# Side-chain swaps in a minibinder for a DUF2824 family protein

The starting design was an 87-residue minibinder that laid its first and third helices against a DUF2824 family protein. Every structure and outcome described here was computed rather than measured, and the predictions could be mistaken.

Target: MQIKLIDNPVKLAEFLNNPANTGNIVDSGDKYYIKPDAVYLGIYEGLMLVGVHEVRNFWYTVVECHAIYTPGFRGEYALQGHRLFCKWLLENSPFTNSITTVPDSTKYGRALIRLLGATRIGHMDDAYLKDGKPAGVTLYQLTRSQYEELLNVNSSNRE

Starting binder: SIMSLEELYSFFQKGMDKIFDIYDEGNVEKVIEFIKKLIDEFKDQLDELENSEDADSEDTQEKIKPVKDVIAFLKEILKVLEKEMAQ

Co-folded model of the target and the binder:
């Protein structure tokens, strides 16, 4: 498992527009648009791109983060991929806090973000359309201190 | 019977949706019992894969890794929820 910047927009677009990867958050026939102000990181199993982390500035020192993994890599693998992302973000950004949203249509994401220790800060009704109907998102924060705790838990040897 | 890789992951995603539907209704005890049942179902799939005559094949190994990955993930969620209920 490796993490590195994705600088090939064709490969990034192929991953994000593959229905297997994003069909649970984009309706059939819709496109996942690459944001020009975001940084994209790839999670690689060997040479195969299996996960994408999107980071963009939200507000001053707060970043907005999202992650998408290929279905076969959405369990413990995705947790370990997020630990690599946490390390990268701490090393490469002076961020003080991060936010993410988890669509109601992808409830496995709530489990993942909870296992990272994120704090639920709210729910927004009617935040997107799924199958032509309004759907909500749950909002989470993960502070810089919490990012640092995630790396220290592995080094504590508390087994 | 042994599921395909696509079926295994569809089953995992549907299981996670149901877990959080029950959790949102406020019944943590029912969530814990459902997760335990789901872990047992994936363990049965793992046993069938590991005890098959084709266990060393690439096709079988491609299924074993995701099944183990899902079991580990579900166990982590179970630990968190059991800790919450004990408090």
């Amino acid at each position: 498992m490796q993490i590195k910047l994705i600088d090939n927009p064709v490969k990034l677009a192929e991953f994000l527009n593959n229905p297997a990867n994003t069909g649970n958050i984009v309706d059939s026939g819709d496109k996942y648009y690459i944001k020009p102000d975001a940084v994209y990181l790839g999670i690689y199993e060997g040479l195969m791109l299996v996960g994408v982390h999107e980071v963009r500035n939200f507000w001053y020192t707060v970043v907005e983060c999202h992650a998408i993994y290929t279905p076969g890599f959405r369990g413990e693998y995705a947790l370990q991929g997020h630990r690599l992302f946490c390390k990268w973000l701490l090393e490469n950004s002076p961020f003080t806090n991060s936010i993410t949203t988890v669509p109601d249509s992808t409830k496995y994401g709530r489990a993942l973000i909870r296992l990272l220790g994120a704090t639920r800060i709210g729910h927004m009704d009617d935040a997107y359309l799924k199958d032509g109907k309004p759907a909500g998102v749950t909002l989470y924060q993960l502070t810089r201190s919490q990012y640092e705790e995630l790396l220290n838990v592995n080094s504590s040897n508390r087994e | 019977s042994i599921m395909s890789l696509e079926e295994l992951y569809s089953f995992f995603q549907k299981g996670m949706d149901k877990i959080f539907d029950i959790y949102d209704e406020g019944n943590v005890e029912k969530v814990i019992e459902f997760i335990k049942k789901l872990i047992d179902e994936f363990k049965d799939q793992l046993d069938e894969l590991e005890n098959s005559e084709d266990a060393d094949s690439e096709d079988t190994q491609e299924k074993i890794k995701p099944v183990k990955d899902v079991i580990a993930f579900l166990k982590e969620i179970l630990k968190v929820l059991e800790k919450e209920m004990a408090q």

On binder helix 1, Y9 rested on the target's loop residues P71 and G72, while M16 and F20 lay along the target helix containing K107 through L115. On binder helix 3, D69 hydrogen-bonded to the target's backbone, and F73 nestled among target G75, L79, Y108, A111, L112 and L115. Salt bridges joined binder D21, D24, K65 and E84 to target K107, R110, E45 and R114, respectively.

Each trial modified the best design so far, called the reference, and was compared with it.

## Trial 1: D69N

The binder bearing D69N underperformed the starting design in the prediction. The aspartate had hydrogen-bonded to the backbone of target G75, E76 and Y77, where a loop enters a helix. Such sites often suit a negative charge, which asparagine lacks, but the variant had no reliable pose to check this against. The swap was dropped.

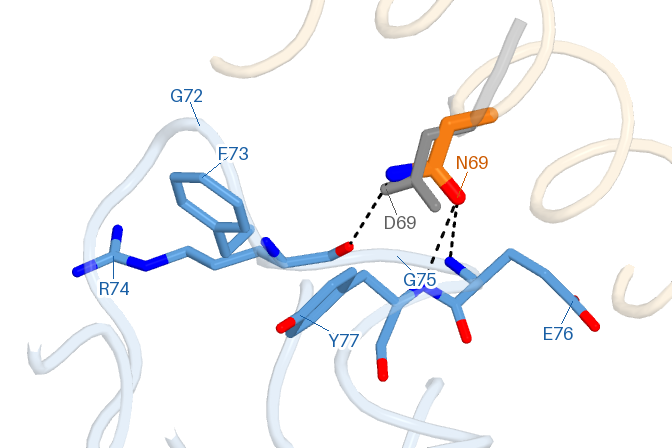
D69N beside target residues G72 to Y77, with the old side chain in gray, the new one in orange and the target's residues in blue. Throughout, dashed lines are the polar contacts of just the one model drawn; the text goes by what most predictions agree on, which may be fewer bonds.

## Trial 2: D24W

According to the prediction, D24W made the binder much worse at holding the target. It replaced the salt-bridge partner of target R110 with a bulky, neutral ring. Either the lost charge or the added size could be responsible, as the variant could not be placed with confidence. D24 stayed.

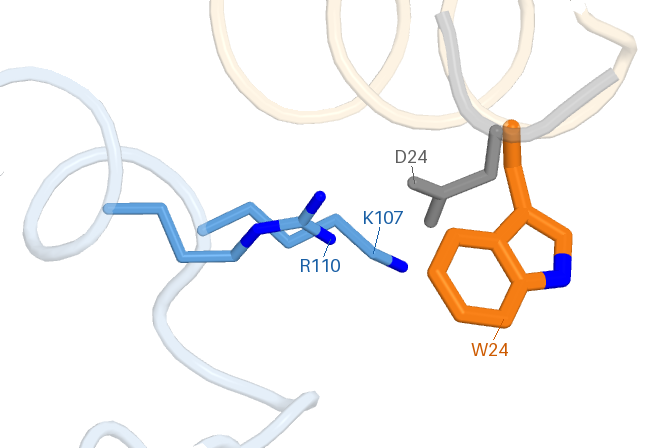
D24W near target K107 and R110, with the variant laid onto the earlier design's pose.

## Trial 3: D69N/I77L

With D69N/I77L, the binder ranked far above the reference in predicted binding, and both swaps were carried forward. On helix 3, L77 leaned on target A111, whereas isoleucine had touched target L115. N69 simply rested against target E76, without the aspartate's hydrogen bonds. Other contacts also disappeared, including the bridge from binder K65 to target E45.

Since D69N alone had hurt, leucine apparently made the difference, perhaps by fitting the target helix better. It was never tried with D69, however, and the contacts do not readily explain so large a gain.

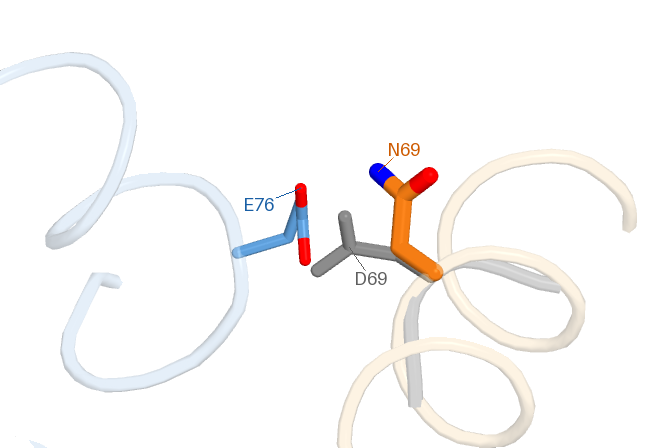
D69N beside target E76, with the old binder laid onto the new pose.

## Trial 4: F20W/F73V

The binder carrying F20W/F73V was predicted to fall far short of the reference and was discarded. Binder F20 had covered target K107, R110 and A111, and binder F73 had filled a largely hydrophobic patch. Tryptophan may have crowded the first site, or valine underfilled the second. No dependable pose emerged, and neither swap can be singled out.

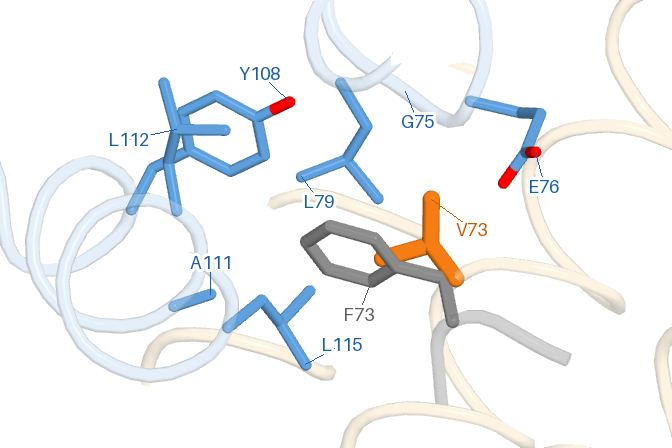
The binder's F73V swap among target G75, E76, L79, Y108, A111, L112 and L115.

## Trial 5: P66Y

P66Y made the modelled binder much better at holding the target and joined the reference. Proline had made no lasting contact, whereas tyrosine lay against target G72. Binder Y9 regained target P71, and N69 gained contact with target G75 and a hydrogen bond to the backbone of target R74, although binder D21 lost its bridge to target K107.

Glycine leaves the backbone accessible to a flat ring, which may explain the benefit. Removing proline may also have steadied helix 3.

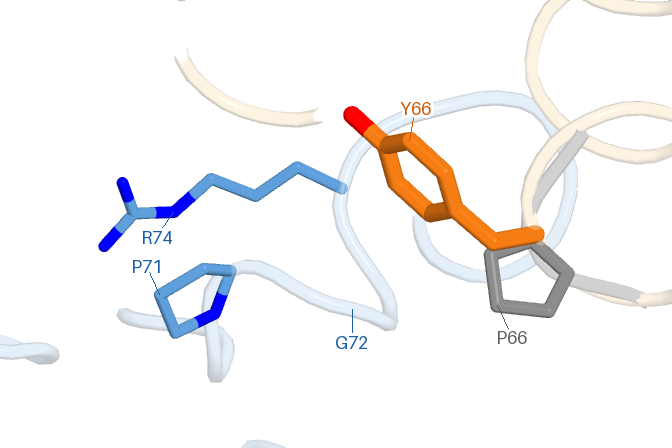
P66Y near target P71, G72 and R74, with the old binder laid onto the new pose.

## Trial 6: V80S

With V80S, the binder's expected binding ranked above the reference's, so the swap was kept. Valine had touched target L115. Serine instead hydrogen-bonded to target R114 through both its side chain and its backbone, and neighbouring binder L81 settled against the same arginine. A small polar residue seems to suit this end of helix 3.

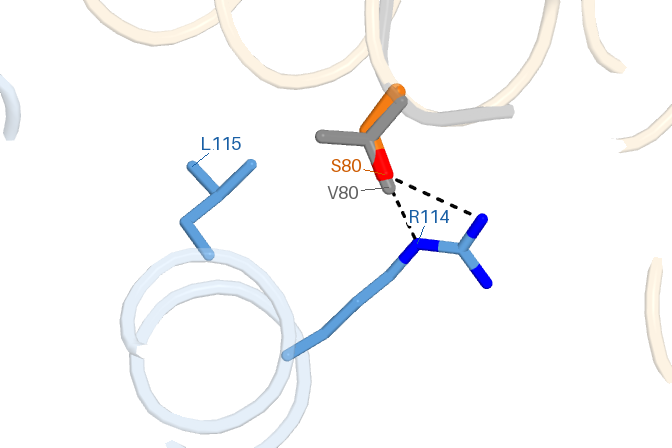
V80S beside target R114 and L115.

## Trial 7: M16R

The binder bearing M16R badly underperformed the reference in the prediction, and M16 was retained. Methionine had lain against target K107 and Y108. Arginine moved to target A111, and binder F12 and F73 both lost touch with target Y108. A positive charge near target K107 probably disrupted this packing, and the return of the D21 salt bridge did not compensate.

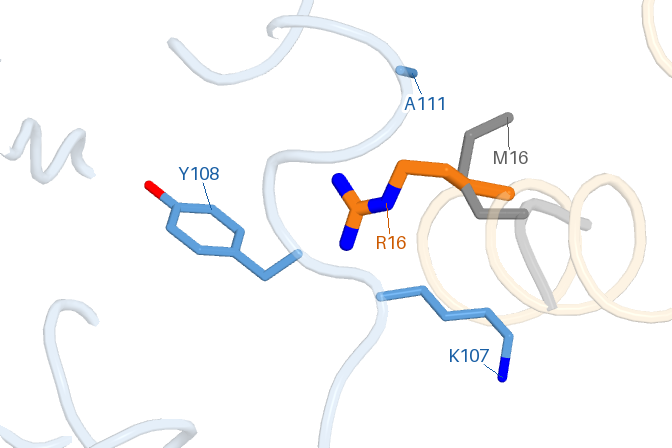
M16R near target K107, Y108 and A111.

## Trial 8: N69E

By the calculation, N69E left the binder worse at holding the target, so it was set aside. In the current reference, N69 hydrogen-bonded to the backbone of target R74, E76 and Y77. Glutamate only grazed the last two. Being a carbon longer than either asparagine or aspartate, it may have been too long for this backbone site.

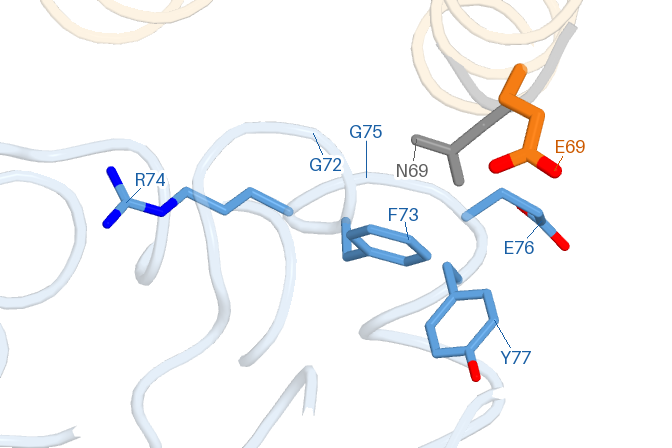
N69E beside target residues G72 to Y77.

## Trial 9: Q13E

With Q13E, the binder ranked alongside the reference in predicted binding, and the reference stood. Glutamine on helix 1 had no persistent target partner, while glutamate formed a salt bridge with target R74. Exposed charge pairs often gain little over their interactions with water, which may be why this one brought no benefit.

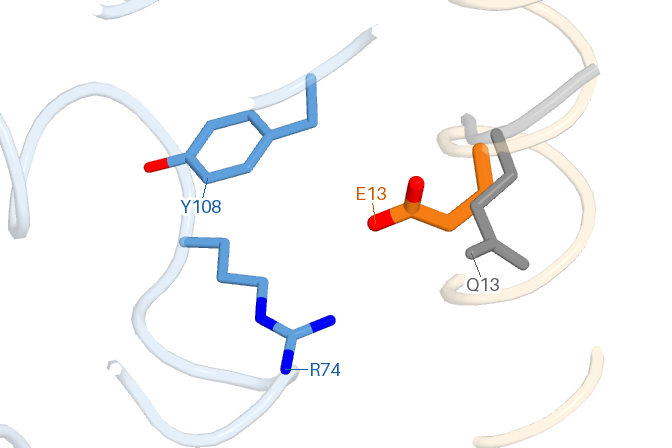
Q13E near target R74 and Y108.

## Trial 10: F73K

The binder carrying F73K was computed to perform far worse than the reference and was rejected. Its phenylalanine had reached across target L79, Y108, A111, L112 and L115. The variant's placement was uncertain, but lysine would both remove a broad ring and bring a charge into greasy surroundings, a likely source of the loss.

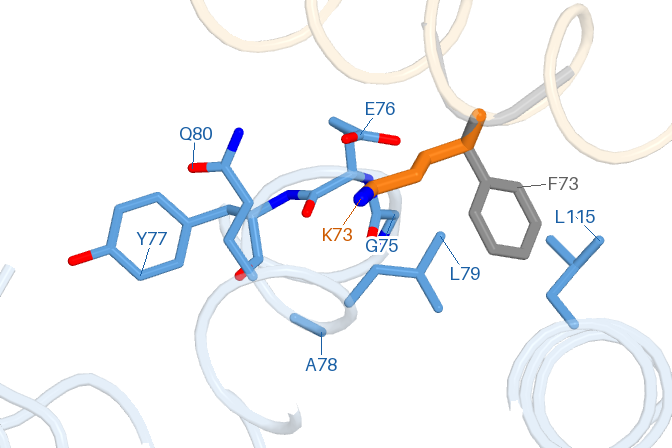
The binder's F73K swap near target G75 to Q80 and L115, with the variant laid onto the earlier design's pose.

## Trial 11: Y66L

According to the prediction, Y66L weakened the binder's hold, so Y66 stayed. Both side chains touched target G72, and the contacts alone do not explain the difference. A flat ring may cover this loop better than branched leucine does, suggesting that tyrosine had contributed more than the removal of proline.

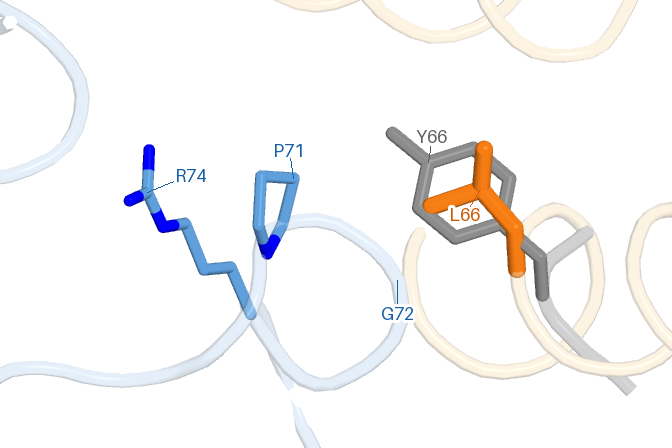
Y66L beside target P71, G72 and R74.

## Trial 12: M16F

With M16F, modelled binding was level with the reference, which kept methionine. Phenylalanine preserved the contacts with target K107 and Y108 and also reached target A111. The site appears to accept either hydrophobic side chain without rewarding the extra reach.

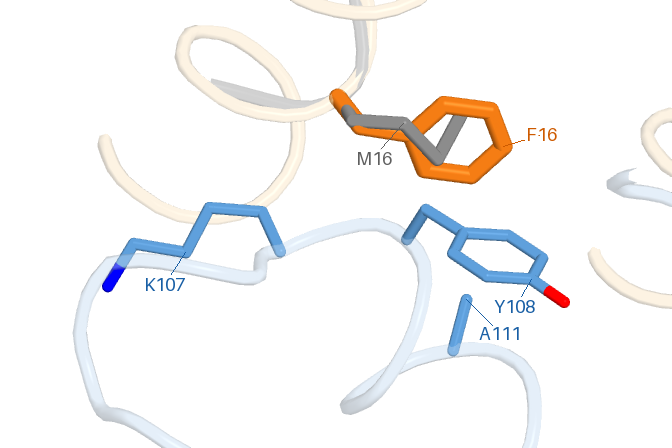
M16F near target K107, Y108 and A111.

## Trial 13: L81W

The binder bearing L81W was predicted to perform like the reference and did not replace it. Tryptophan leaned on target R114 as leucine had, while a backbone hydrogen bond between binder N69 and target E76 was lost. The larger side chain found no new partner.

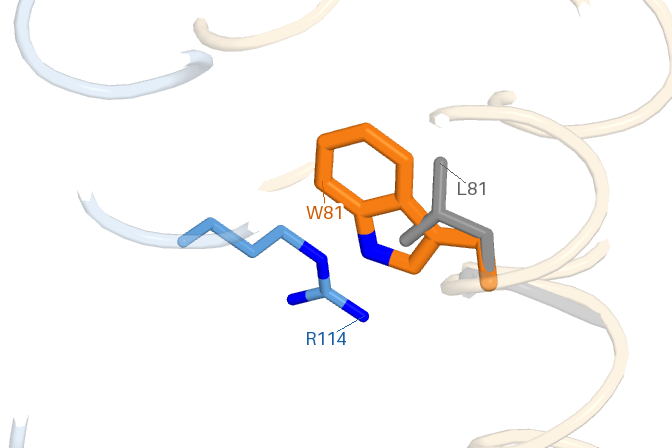
L81W beside target R114.

## Trial 14: L81F

In the calculation, L81F made the binder no better or worse at holding the target, and L81 remained. Phenylalanine also rested on target R114. With leucine and both aromatics behaving alike, the flexible arginine seems undemanding about this neighbour's shape.

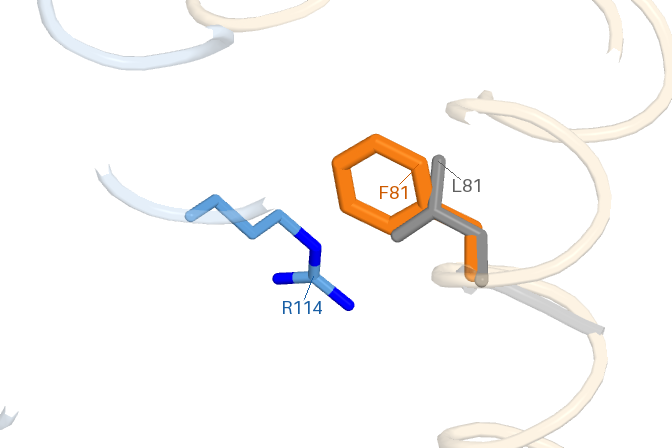
L81F beside target R114.

## Trial 15: K65L

With K65L, expected binding ranked about even with the reference, which was unchanged. The lysine's salt bridge to target E45 vanished, and leucine made no consistent contact in its place. That bridge probably contributed little.

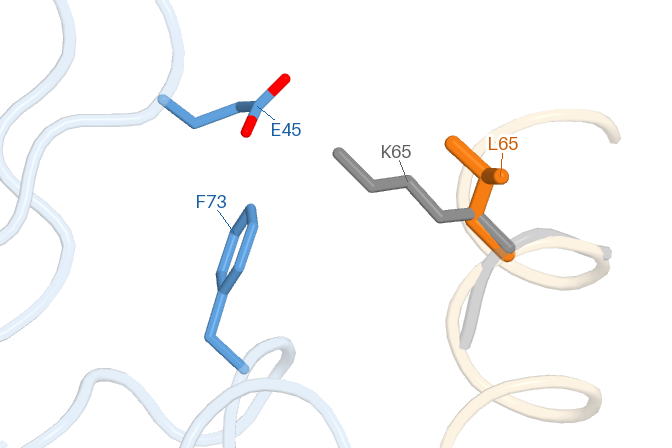
K65L near target E45 and target F73.

## Trial 16: E84W

The binder carrying E84W fell below the reference in the prediction, so E84 was kept. Glutamate had formed a salt bridge with target R114, which tryptophan merely brushed. Binder S80 also lost its backbone hydrogen bond to that arginine. This bridge may matter because it positions target R114 for neighbouring contacts.

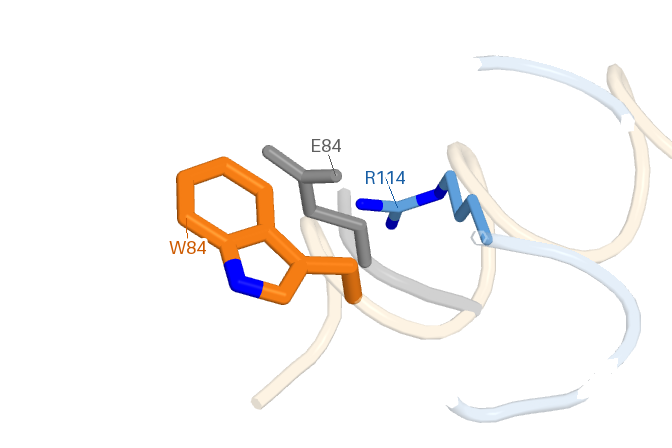
E84W beside target R114.

## Trial 17: E53D

E53D left the binder's computed hold essentially unchanged and was not adopted. The position lies in a binder loop, and neither acid kept contact with the target, consistent with a neutral result.

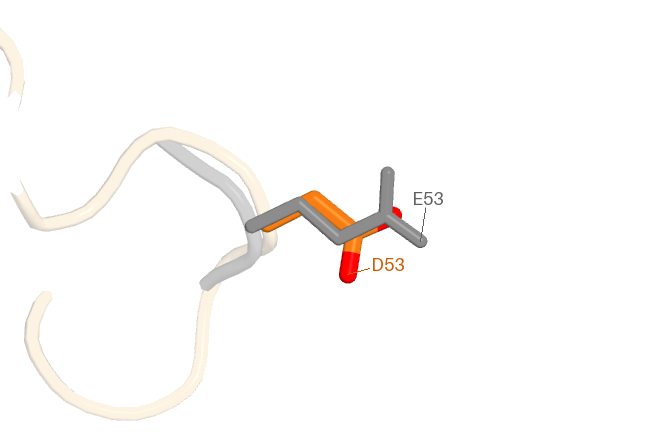
E53D, with no target residue close enough to be drawn.

## Trial 18: M16E

With M16E, the binder ranked below the reference in predicted binding, and the swap was dropped. Methionine's packing against target K107 and Y108 gave way to glancing contact with target K107 and A111. Binder F12 left target Y108, and N69 lost part of its contact with the target. Since both charges fared poorly at position 16, a nonpolar surface is probably what counts there.

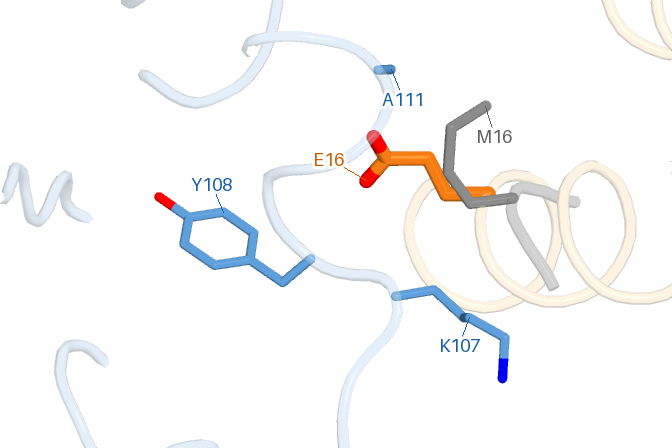
M16E near target K107, Y108 and A111.

## The final design: P66Y/D69N/I77L/V80S

The best design overall was the one reached in trial 6. Its predicted binding ranked far above the start's, and its interface was modelled with confidence.

Final binder: SIMSLEELYSFFQKGMDKIFDIYDEGNVEKVIEFIKKLIDEFKDQLDELENSEDADSEDTQEKIKYVKNVIAFLKELLKSLEKEMAQ

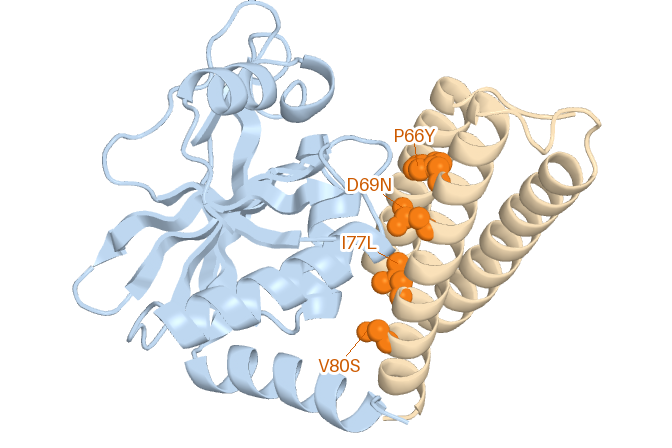
The whole final complex, with the target in pale blue, the binder in pale orange and the side chains that differ from the start as orange spheres.

## What this target wants from a binder

The predictions favor a hydrophobic centre against the target helix containing Y108, A111 and L115. On the binder, that means phenylalanine at 73, methionine or phenylalanine at 16, and leucine at 77, at least alongside N69. F20 belongs to this surface too, though it was never changed alone.

Around the target's G72 to Y77 stretch, they favor tyrosine at binder position 66 and a short hydrogen-bonding residue at 69, with asparagine succeeding only in the company of L77. Around target R114, they favor serine at 80 and glutamate at 84, while 81 accepts leucine, phenylalanine or tryptophan.

The changes to avoid are charge at binder position 16, lysine at 73, glutamate at 69, and tryptophan in place of D24 or E84. Salt bridges are best judged individually, since adding one at position 13 or removing one at 65 left predicted binding about the same.